Client: How does an antibody grip a surface where acidic loops lie beside greasy helices? Carboxylates need polar partners once they leave water, while leucines need nonpolar cover.

Consultant: That is the problem posed by this site on the glycine cleavage system H protein from Thermodesulfobacteriota. All the structures and binding outcomes we discuss are computed predictions, not measurements.

Client: Here is the target: MKSNEELNLPESLRYTDEHVWVRMEGGEAVIGISDFAQDQLGEIAFVDLPAVGVRFDAGSDFGTVESLKSVNQLYMPIPGEVVAVNEELESTPTLVNVSPYGEGWMIRIRPDASAESLLDAAGYRALLGL

And here is the starting antibody Fv: VH: QVQLQQSGPRLVRPSQTLSLTCAISGDSITTKLVYWSWIRQSPSRGLEWLGRTNTEDPKYNYYAVSVKSRITVNPDTSRNQFTLQLNSVTPEDTALYYCARLIYDLFPPFLLDYWGQGTLVTVSS VL: QSALTQPASVSGSPGQSITISCTGTSSDVEYFRHVSWYQQHPDKAPKVLLYDVSKRPSGVSSRFSGSKSGNTASLTISGLQAEDQADYHCSSKGRFATLVFGGGTKLTVL

Modelled complex:
Amino acid sequence: MKSNEELNLPESLRYTDEHVWVRMEGGEAVIGISDFAQDQLGEIAFVDLPAVGVRFDAGSDFGTVESLKSVNQLYMPIPGEVVAVNEELESTPTLVNVSPYGEGWMIRIRPDASAESLLDAAGYRALLGL
Amino acid sequence: QVQLQQSGPRLVRPSQTLSLTCAISGDSITTKLVYWSWIRQSPSRGLEWLGRTNTEDPKYNYYAVSVKSRITVNPDTSRNQFTLQLNSVTPEDTALYYCARLIYDLFPPFLLDYWGQGTLVTVSS
Amino acid sequence: QSALTQPASVSGSPGQSITISCTGTSSDVEYFRHVSWYQQHPDKAPKVLLYDVSKRPSGVSSRFSGSKSGNTASLTISGLQAEDQADYHCSSKGRFATLVFGGGTKLTVL
Repeated sequence: MKSNEELNLPESLRYTDEHVWVRMEGGEAVIGISDFAQDQLGEIAFVDLPAVGVRFDAGSDFGTVESLKSVNQLYMPIPGEVVAVNEELESTPTLVNVSPYGEGWMIRIRPDASAESLLDAAGYRALLGL
Repeated sequence: QVQLQQSGPRLVRPSQTLSLTCAISGDSITTKLVYWSWIRQSPSRGLEWLGRTNTEDPKYNYYAVSVKSRITVNPDTSRNQFTLQLNSVTPEDTALYYCARLIYDLFPPFLLDYWGQGTLVTVSS
Repeated sequence: QSALTQPASVSGSPGQSITISCTGTSSDVEYFRHVSWYQQHPDKAPKVLLYDVSKRPSGVSSRFSGSKSGNTASLTISGLQAEDQADYHCSSKGRFATLVFGGGTKLTVL
């Protein structure tokens, strides 16, 4: 388990209390799980992601992530419609472990709301007791 | 092994401040991935979560909407304890008050695994 | 007034199975997930039975099981025993590691 100083929590992102990050990119948002989440889960064996075109409300299940330790639900951070899914996770789910904010991204959405109500990095770090 | 020992007055007059302390043994208030919480219980409302802290910075404390204008939860790391202060109490604040530890060790289940013994606080003239 | 709705009481005979429901019907319950169950004997603090809907902490009997469908979670107690007579409380995770509780259910074993 990584220490506070070893955890990578980019200041440019927003985070949920379910360990989902959001990066706003123009009219779209990119979504994945945080460095804390991948570290806690250990090696990711499987990621189940939704189809393109599906619309989710905030807080709805959009998928699952499975490690050798557990299976966990993925909760939608802001409402929106899925416009892309990282298909590389089907064959290489460990991209979530090695590059949670880059190649380990999970879905891209067209959001119906801003991410401003979500935690910034300082707030997320405080949530973790770091 | 972990024990939470509560202390504080059992009678508080209306408009005054209710103040309770929870002393921790067998664990540290600075233990990572845990939250130190206050809950109250009354016959009319059942169990009611009030607030929690996991840092010494009050900016990152969270409180129930019903009490957030009146409540403060403060850690005291030097004494390994945390406190509840509830201002401007009314008879509706009469309840059995508990402190408890919330485990936040996995992605993310929540469980309140250790509870204090409870303190019945009566708010009355 | 509780954010989660539970029946006020349930009863059963020794050896039977009973189920206690918990429904997220209040606007104060954002997503009704990470449901936990607590058992409380008279004059005692609550004790956790289940978390994350169906997971049991170490030391909790497999007679206690949980499930969830839509906005309703259920605690099932099989092989009911006299010592199961207690109050049972459900909870759901709120935002930022906060919690909401149900109103509680008194179980009587006859």

Consultant: Numbering runs sequentially along each chain, with no antibody numbering scheme. Antibody residues are marked VH or VL, and all others belong to the target. Each round makes one swap in the best design so far and is compared with it.

Client: The first round is VH Lys32→Thr, in CDR-H1. The lysine only grazes the target's Asn4, Gly129 and Leu130. What happens?

Consultant: The swap is predicted to be harmless but no improvement, so the starting design stays. Threonine brushes Leu128, Gly129 and Leu130. Probably neither side chain is engaged enough to matter much.

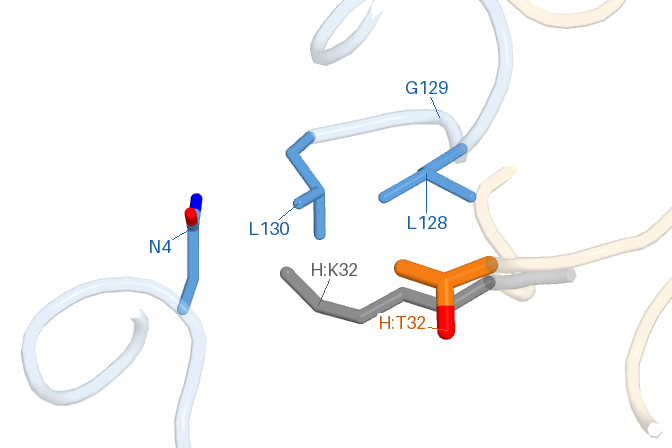
VH Lys32→Thr, with the old side chain in gray, the new one in orange, and target Asn4, Leu128, Gly129 and Leu130 in blue. Throughout, dashed lines are the polar contacts of just the one model drawn; some don't hold up in repeat predictions, and the text doesn't count them.

Client: What about VH Tyr35→Leu, in the same loop? The tyrosine rests against target Leu127 and hydrogen-bonds to its backbone.

Consultant: Predicted binding is stronger, and this becomes the best design so far. Leucine loses the hydrogen bond and hardly reaches Leu127, while VL Phe96 gains contact with target Leu118. A smaller side chain may let the antibody settle differently, but the local contacts do not explain the gain.

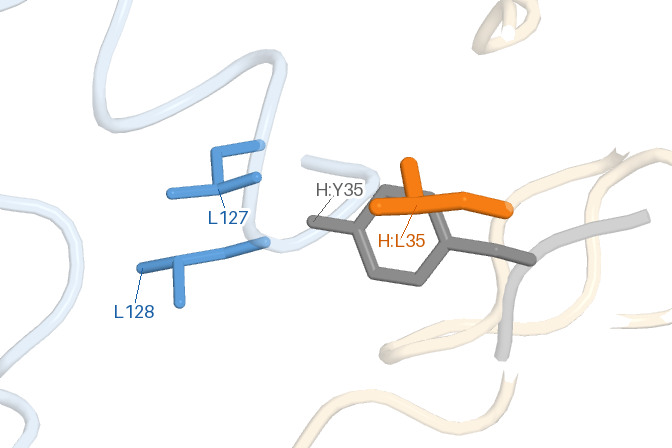
VH Tyr35→Leu beside target Leu127 and Leu128.

Client: In CDR-H3, VH Leu106 lies against the target's His19, Ala37 and Gln40. How does VH Leu106→Phe fare?

Consultant: The two are about level by the score, so leucine stays. The ring keeps those partners and adds Phe36 and Leu41, while VH Lys32 and VH Glu56 pick up target Gly129. More contact does not automatically make a better design, and leucine may already cover this patch well enough.

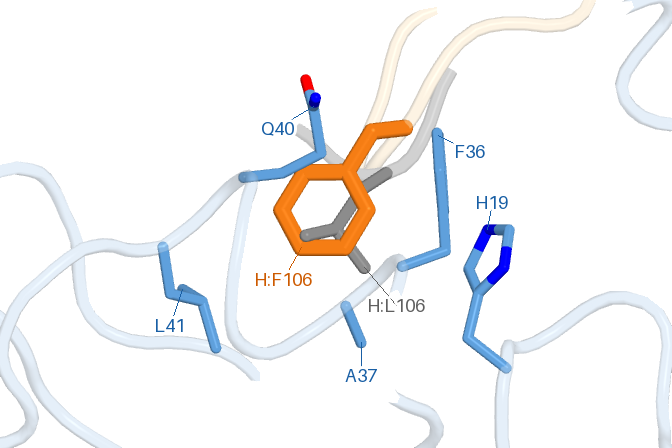
VH Leu106→Phe with target His19, Phe36, Ala37, Gln40 and Leu41.

Client: VH Tyr60, in CDR-H2, hydrogen-bonds to target Asp120 and lies over Ala122, Gly123 and Ala126. What does VH Tyr60→Arg do?

Consultant: It is predicted to be harmful, and tyrosine is kept. Arginine forms a salt bridge with Asp120, but of the three helix residues it covers only Gly123. VH Tyr104 also loses its hydrogen bond to target His19. The charge pair apparently cannot replace a flat ring lying on a helix face of small residues.

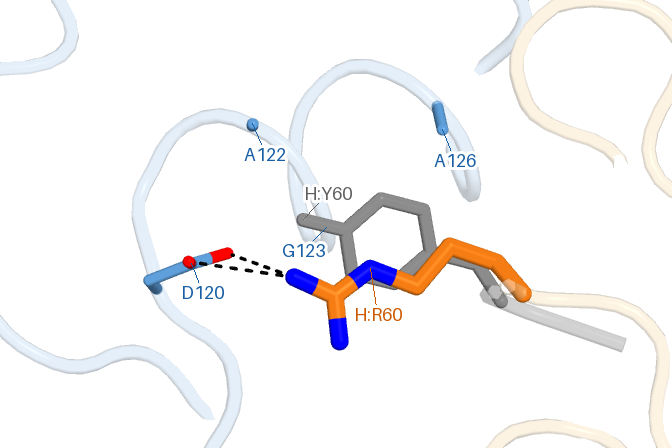
VH Tyr60→Arg near target Asp120, Ala122, Gly123 and Ala126.

Client: And VL Tyr31→Gln, in CDR-L1, where the tyrosine leans on target Gly59?

Consultant: Predicted binding is essentially unchanged, and the swap is not carried forward. Glutamine finds no lasting partner, and VL Lys93 loses its hydrogen bond to the backbone of target Asp17. That suggests this ring contributes little.

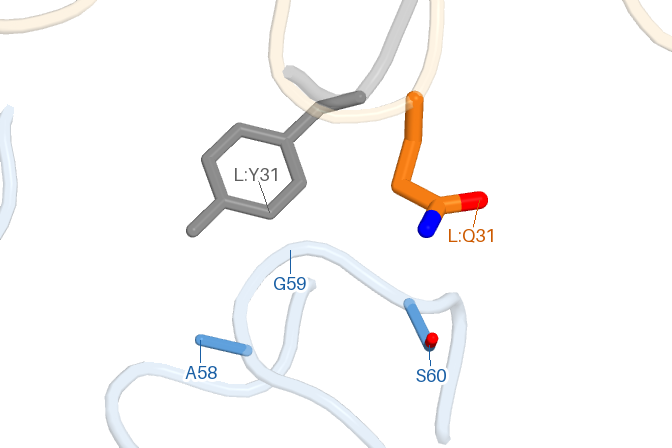
VL Tyr31→Gln beside target Ala58, Gly59 and Ser60.

Client: This round is VH Glu56→Val, in CDR-H2. The glutamate sits against target Ala126. How does it compare?

Consultant: Valine is superior by the score and joins VH Leu35 in the best design so far. It keeps Ala126 and adds Gly129 and Leu130, at the target's C-terminus. A compact nonpolar side chain probably suits this stretch better than a carboxylate with no positive partner.

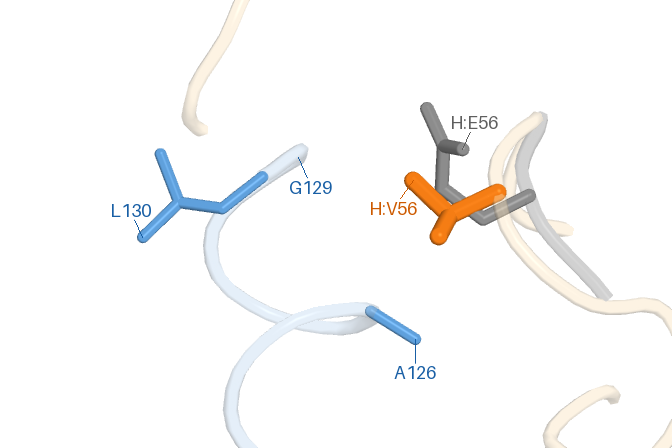
VH Glu56→Val with target Ala126, Gly129 and Leu130.

Client: VH Asp105, in CDR-H3, makes only faint contact with target His19. What comes of VH Asp105→Gly?

Consultant: The swap is predicted to be helpful and is carried forward too. The glycine backbone hydrogen-bonds to His19. VH Leu35 now rests on target Leu127, and VH Phe107 trades the target's Ala37 and Asn72 for Gln40 and Ser70. Glycine may allow a better loop shape, and removing a negative charge near the target's Asp17 and Glu18 may also help.

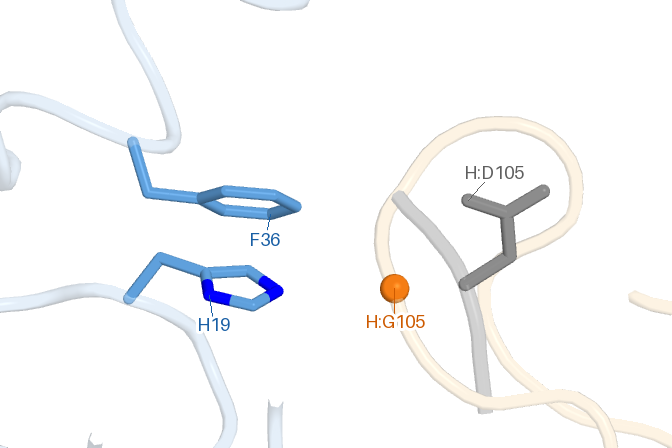
VH Asp105→Gly near target His19 and Phe36.

Client: VL Arg33, in CDR-L1, forms a salt bridge with target Glu18, lies against it and Tyr75, and hydrogen-bonds to the Gly59 backbone. What about VL Arg33→Val?

Consultant: By the score it is roughly a tie, so arginine remains. Valine keeps only Tyr75. VL Lys93 gains close contact with target Glu18 while losing its bond to the Asp17 backbone. Perhaps Glu18 has enough other partners to make the arginine's salt bridge dispensable.

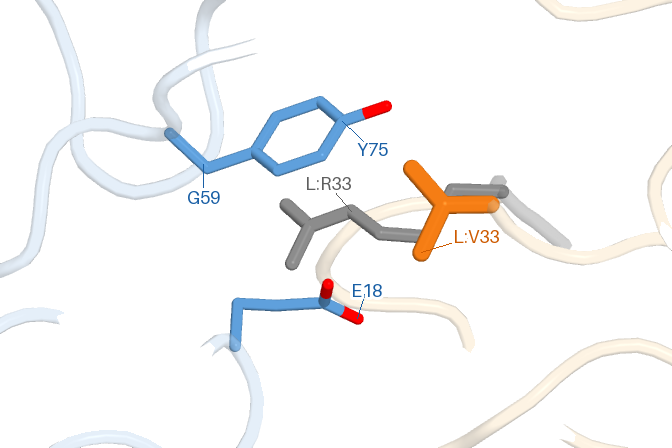
VL Arg33→Val with target Glu18, Gly59 and Tyr75.

Client: VH Tyr104, in CDR-H3, touches the target's Asp17, His19, Leu127 and Leu128, and hydrogen-bonds to the Asp17 backbone. How does VH Tyr104→Ser come out?

Consultant: Predicted binding is weaker, so tyrosine stays. Serine just skims the two leucines, and VH Val56 loses target Leu130. Serine seems too short to span the loop and helix, though this round alone cannot separate losing the ring from losing the hydrogen bond.

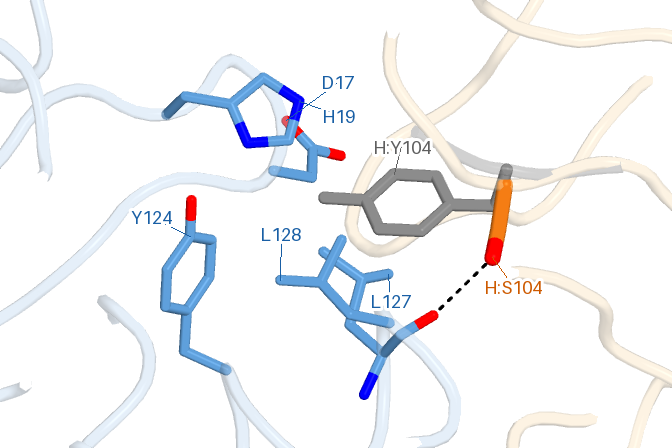
VH Tyr104→Ser among target Asp17, His19, Tyr124, Leu127 and Leu128.

Client: What about VH Tyr104→Phe, starting from those same tyrosine contacts?

Consultant: This one is predicted to be harmless, although without a gain it is not adopted. Phenylalanine still touches Asp17, His19, Leu127 and Leu128, but lacks the hydrogen bond. The ring therefore appears to matter more than the hydroxyl.

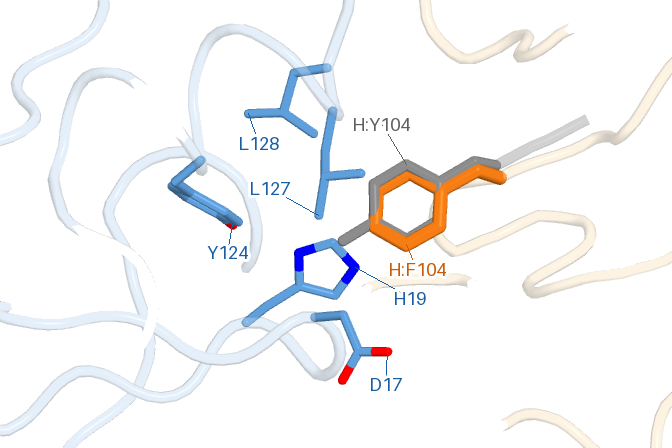
VH Tyr104→Phe among target Asp17, His19, Tyr124, Leu127 and Leu128.

Client: Next door, the backbone of VH Gly105 hydrogen-bonds to target His19. What does VH Gly105→Glu do?

Consultant: Glutamate is inferior by the score, and glycine is retained. The backbone bond gives way to a glancing contact, and VH Leu35 loses target Leu127. VH Phe107 shifts from the target's Gln40 and Ser70 to His19 and Asn72, while VH Tyr104 regains a hydrogen bond to His19. Both acidic residues trail glycine here, which could reflect their charge, their bulk or reduced backbone freedom.

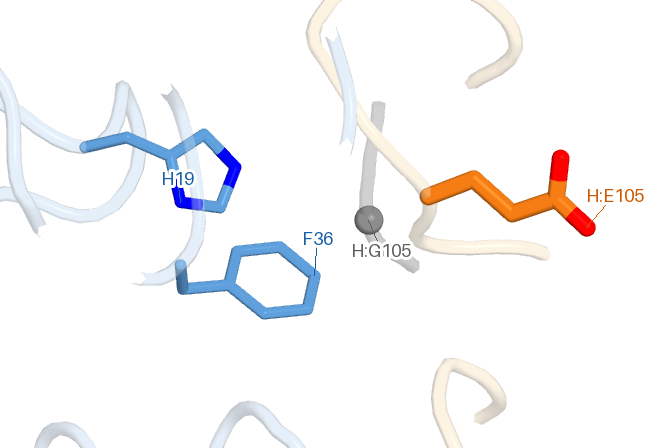
VH Gly105→Glu near target His19 and Phe36.

Client: And VH Tyr104→Ile? The tyrosine reaches from the target's Asp17 and His19 across to Leu127 and Leu128.

Consultant: The swap is predicted to be harmful and is set aside. Isoleucine holds the two leucines but loses Asp17 and His19. Elsewhere, VH Gly105 loses its bond to His19, VH Val56 leaves Leu130, and VH Phe107 leaves Leu41. Being nonpolar is apparently not enough without the ring's reach and shape.

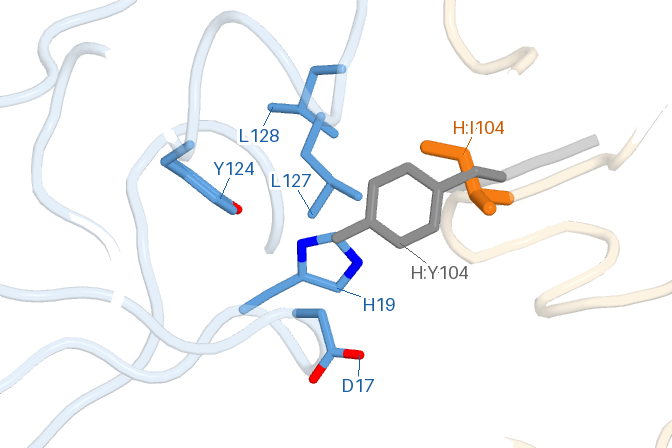
VH Tyr104→Ile among target Asp17, His19, Tyr124, Leu127 and Leu128.

Client: In CDR-H1, VH Leu33 nestles against target Phe36 and Leu128, with a backbone-to-backbone hydrogen bond to the latter. How does VH Leu33→Met do?

Consultant: Predicted binding stays about the same, and leucine keeps its place. Methionine preserves Phe36 and the backbone bond, though it no longer packs against Leu128, and VH Val56 loses target Leu130. Either nonpolar side chain seems adequate.

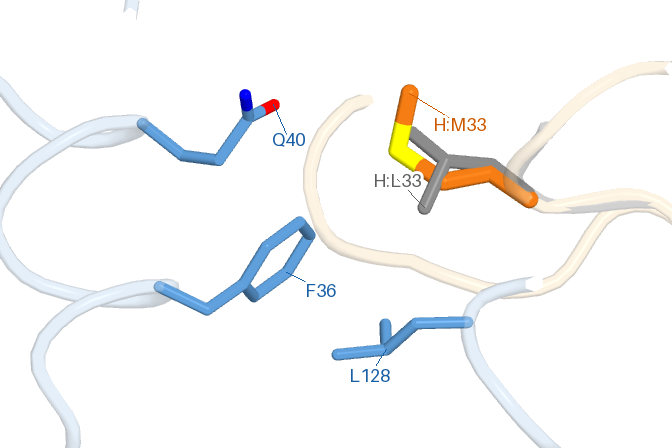
VH Leu33→Met with target Phe36, Gln40 and Leu128.

Client: VH Asn54, in CDR-H2, rests on target Ala126. What happens with VH Asn54→Leu?

Consultant: Predicted binding is much weaker, so asparagine stays. Leucine touches both Ala126 and Leu127, but VH Val56 loses Leu130 and VH Gly105 loses its bond to His19. The contacts do not account for so large a drop. Possibly the small polar side chain supports the loop's shape in a way leucine cannot.

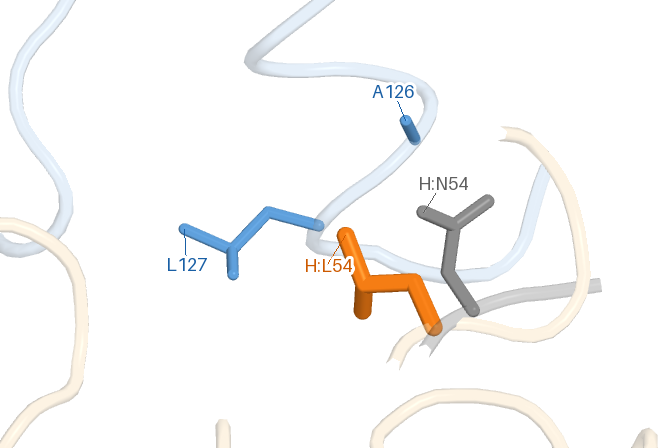
VH Asn54→Leu beside target Ala126 and Leu127.

Client: How about VH Tyr60→Ile? The tyrosine hydrogen-bonds to target Asp120 and lies along it, Ala122, Gly123 and Ala126.

Consultant: Isoleucine is far inferior by the score and is not kept. It contacts only Leu119, while VH Leu35 and VH Val56 lose contacts at the target's C-terminal end. Like charges also come close: VH Asp57 to target Asp120, and VH Lys59 to target Arg14. As with arginine, losing the ring uncovers the helix, and here the antibody seems to shift into a less favorable position.

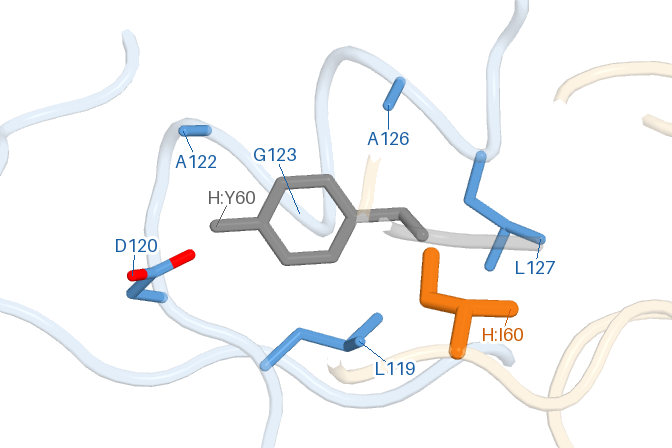
VH Tyr60→Ile near target Leu119, Asp120, Ala122, Gly123, Ala126 and Leu127.

Client: And VH Tyr104→Leu, replacing the ring that touches the target's Asp17, His19, Leu127 and Leu128?

Consultant: With leucine, predicted binding is weaker, and tyrosine remains. Only the Leu127 contact survives. VH Leu35 also loses Leu127, and VH Gly105 its bond to His19. Alongside serine, isoleucine and phenylalanine, this points to a need for an aromatic ring that reaches both loop and helix.

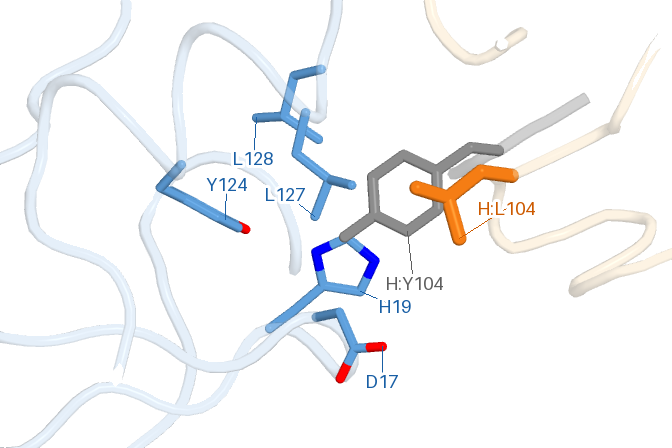
VH Tyr104→Leu among target Asp17, His19, Tyr124, Leu127 and Leu128.

Client: Which design is best overall?

Consultant: The one carrying VH Tyr35→Leu, VH Glu56→Val and VH Asp105→Gly. It is far superior to the start by the score, and its interface is predicted with confidence. Its sequence is: VH: QVQLQQSGPRLVRPSQTLSLTCAISGDSITTKLVLWSWIRQSPSRGLEWLGRTNTVDPKYNYYAVSVKSRITVNPDTSRNQFTLQLNSVTPEDTALYYCARLIYGLFPPFLLDYWGQGTLVTVSS VL: QSALTQPASVSGSPGQSITISCTGTSSDVEYFRHVSWYQQHPDKAPKVLLYDVSKRPSGVSSRFSGSKSGNTASLTISGLQAEDQADYHCSSKGRFATLVFGGGTKLTVL

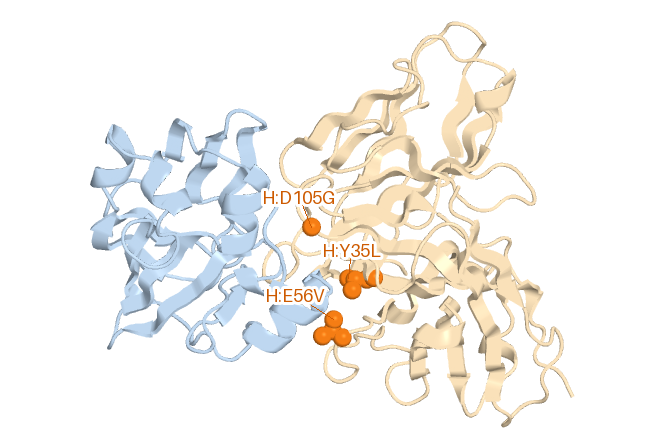
The whole final complex, with the target in pale blue, the antibody in pale orange, and side chains that differ from the start as orange spheres.

Client: So what does this target want from a binder?

Consultant: The predictions favor two aromatic anchors: tyrosine at VH 60, lying along the target's C-terminal helix, and tyrosine or phenylalanine at VH 104, bridging that helix to Asp17 and His19. Around them they favor leucine at VH 35, asparagine at VH 54, valine at VH 56, and glycine at VH 105, whose backbone bonds to His19. Nonpolar side chains at VH 33, 106 and 107 cover the target's Phe36 to Leu41 stretch.

The acidic Asp17 and Glu18 are met by VL His34, VL Lys93 and the CDR-L3 backbone, though no swap tests those directly. VH 32, VL 31 and VL 33 each tolerate the one replacement tried, and extra bulk at VH 106 brings no predicted gain.

The predictions argue against acidic residues at VH 56 and VH 105, small or aliphatic residues at VH 104, and arginine at VH 60. Most strongly, they disfavor leucine at VH 54 and isoleucine at VH 60.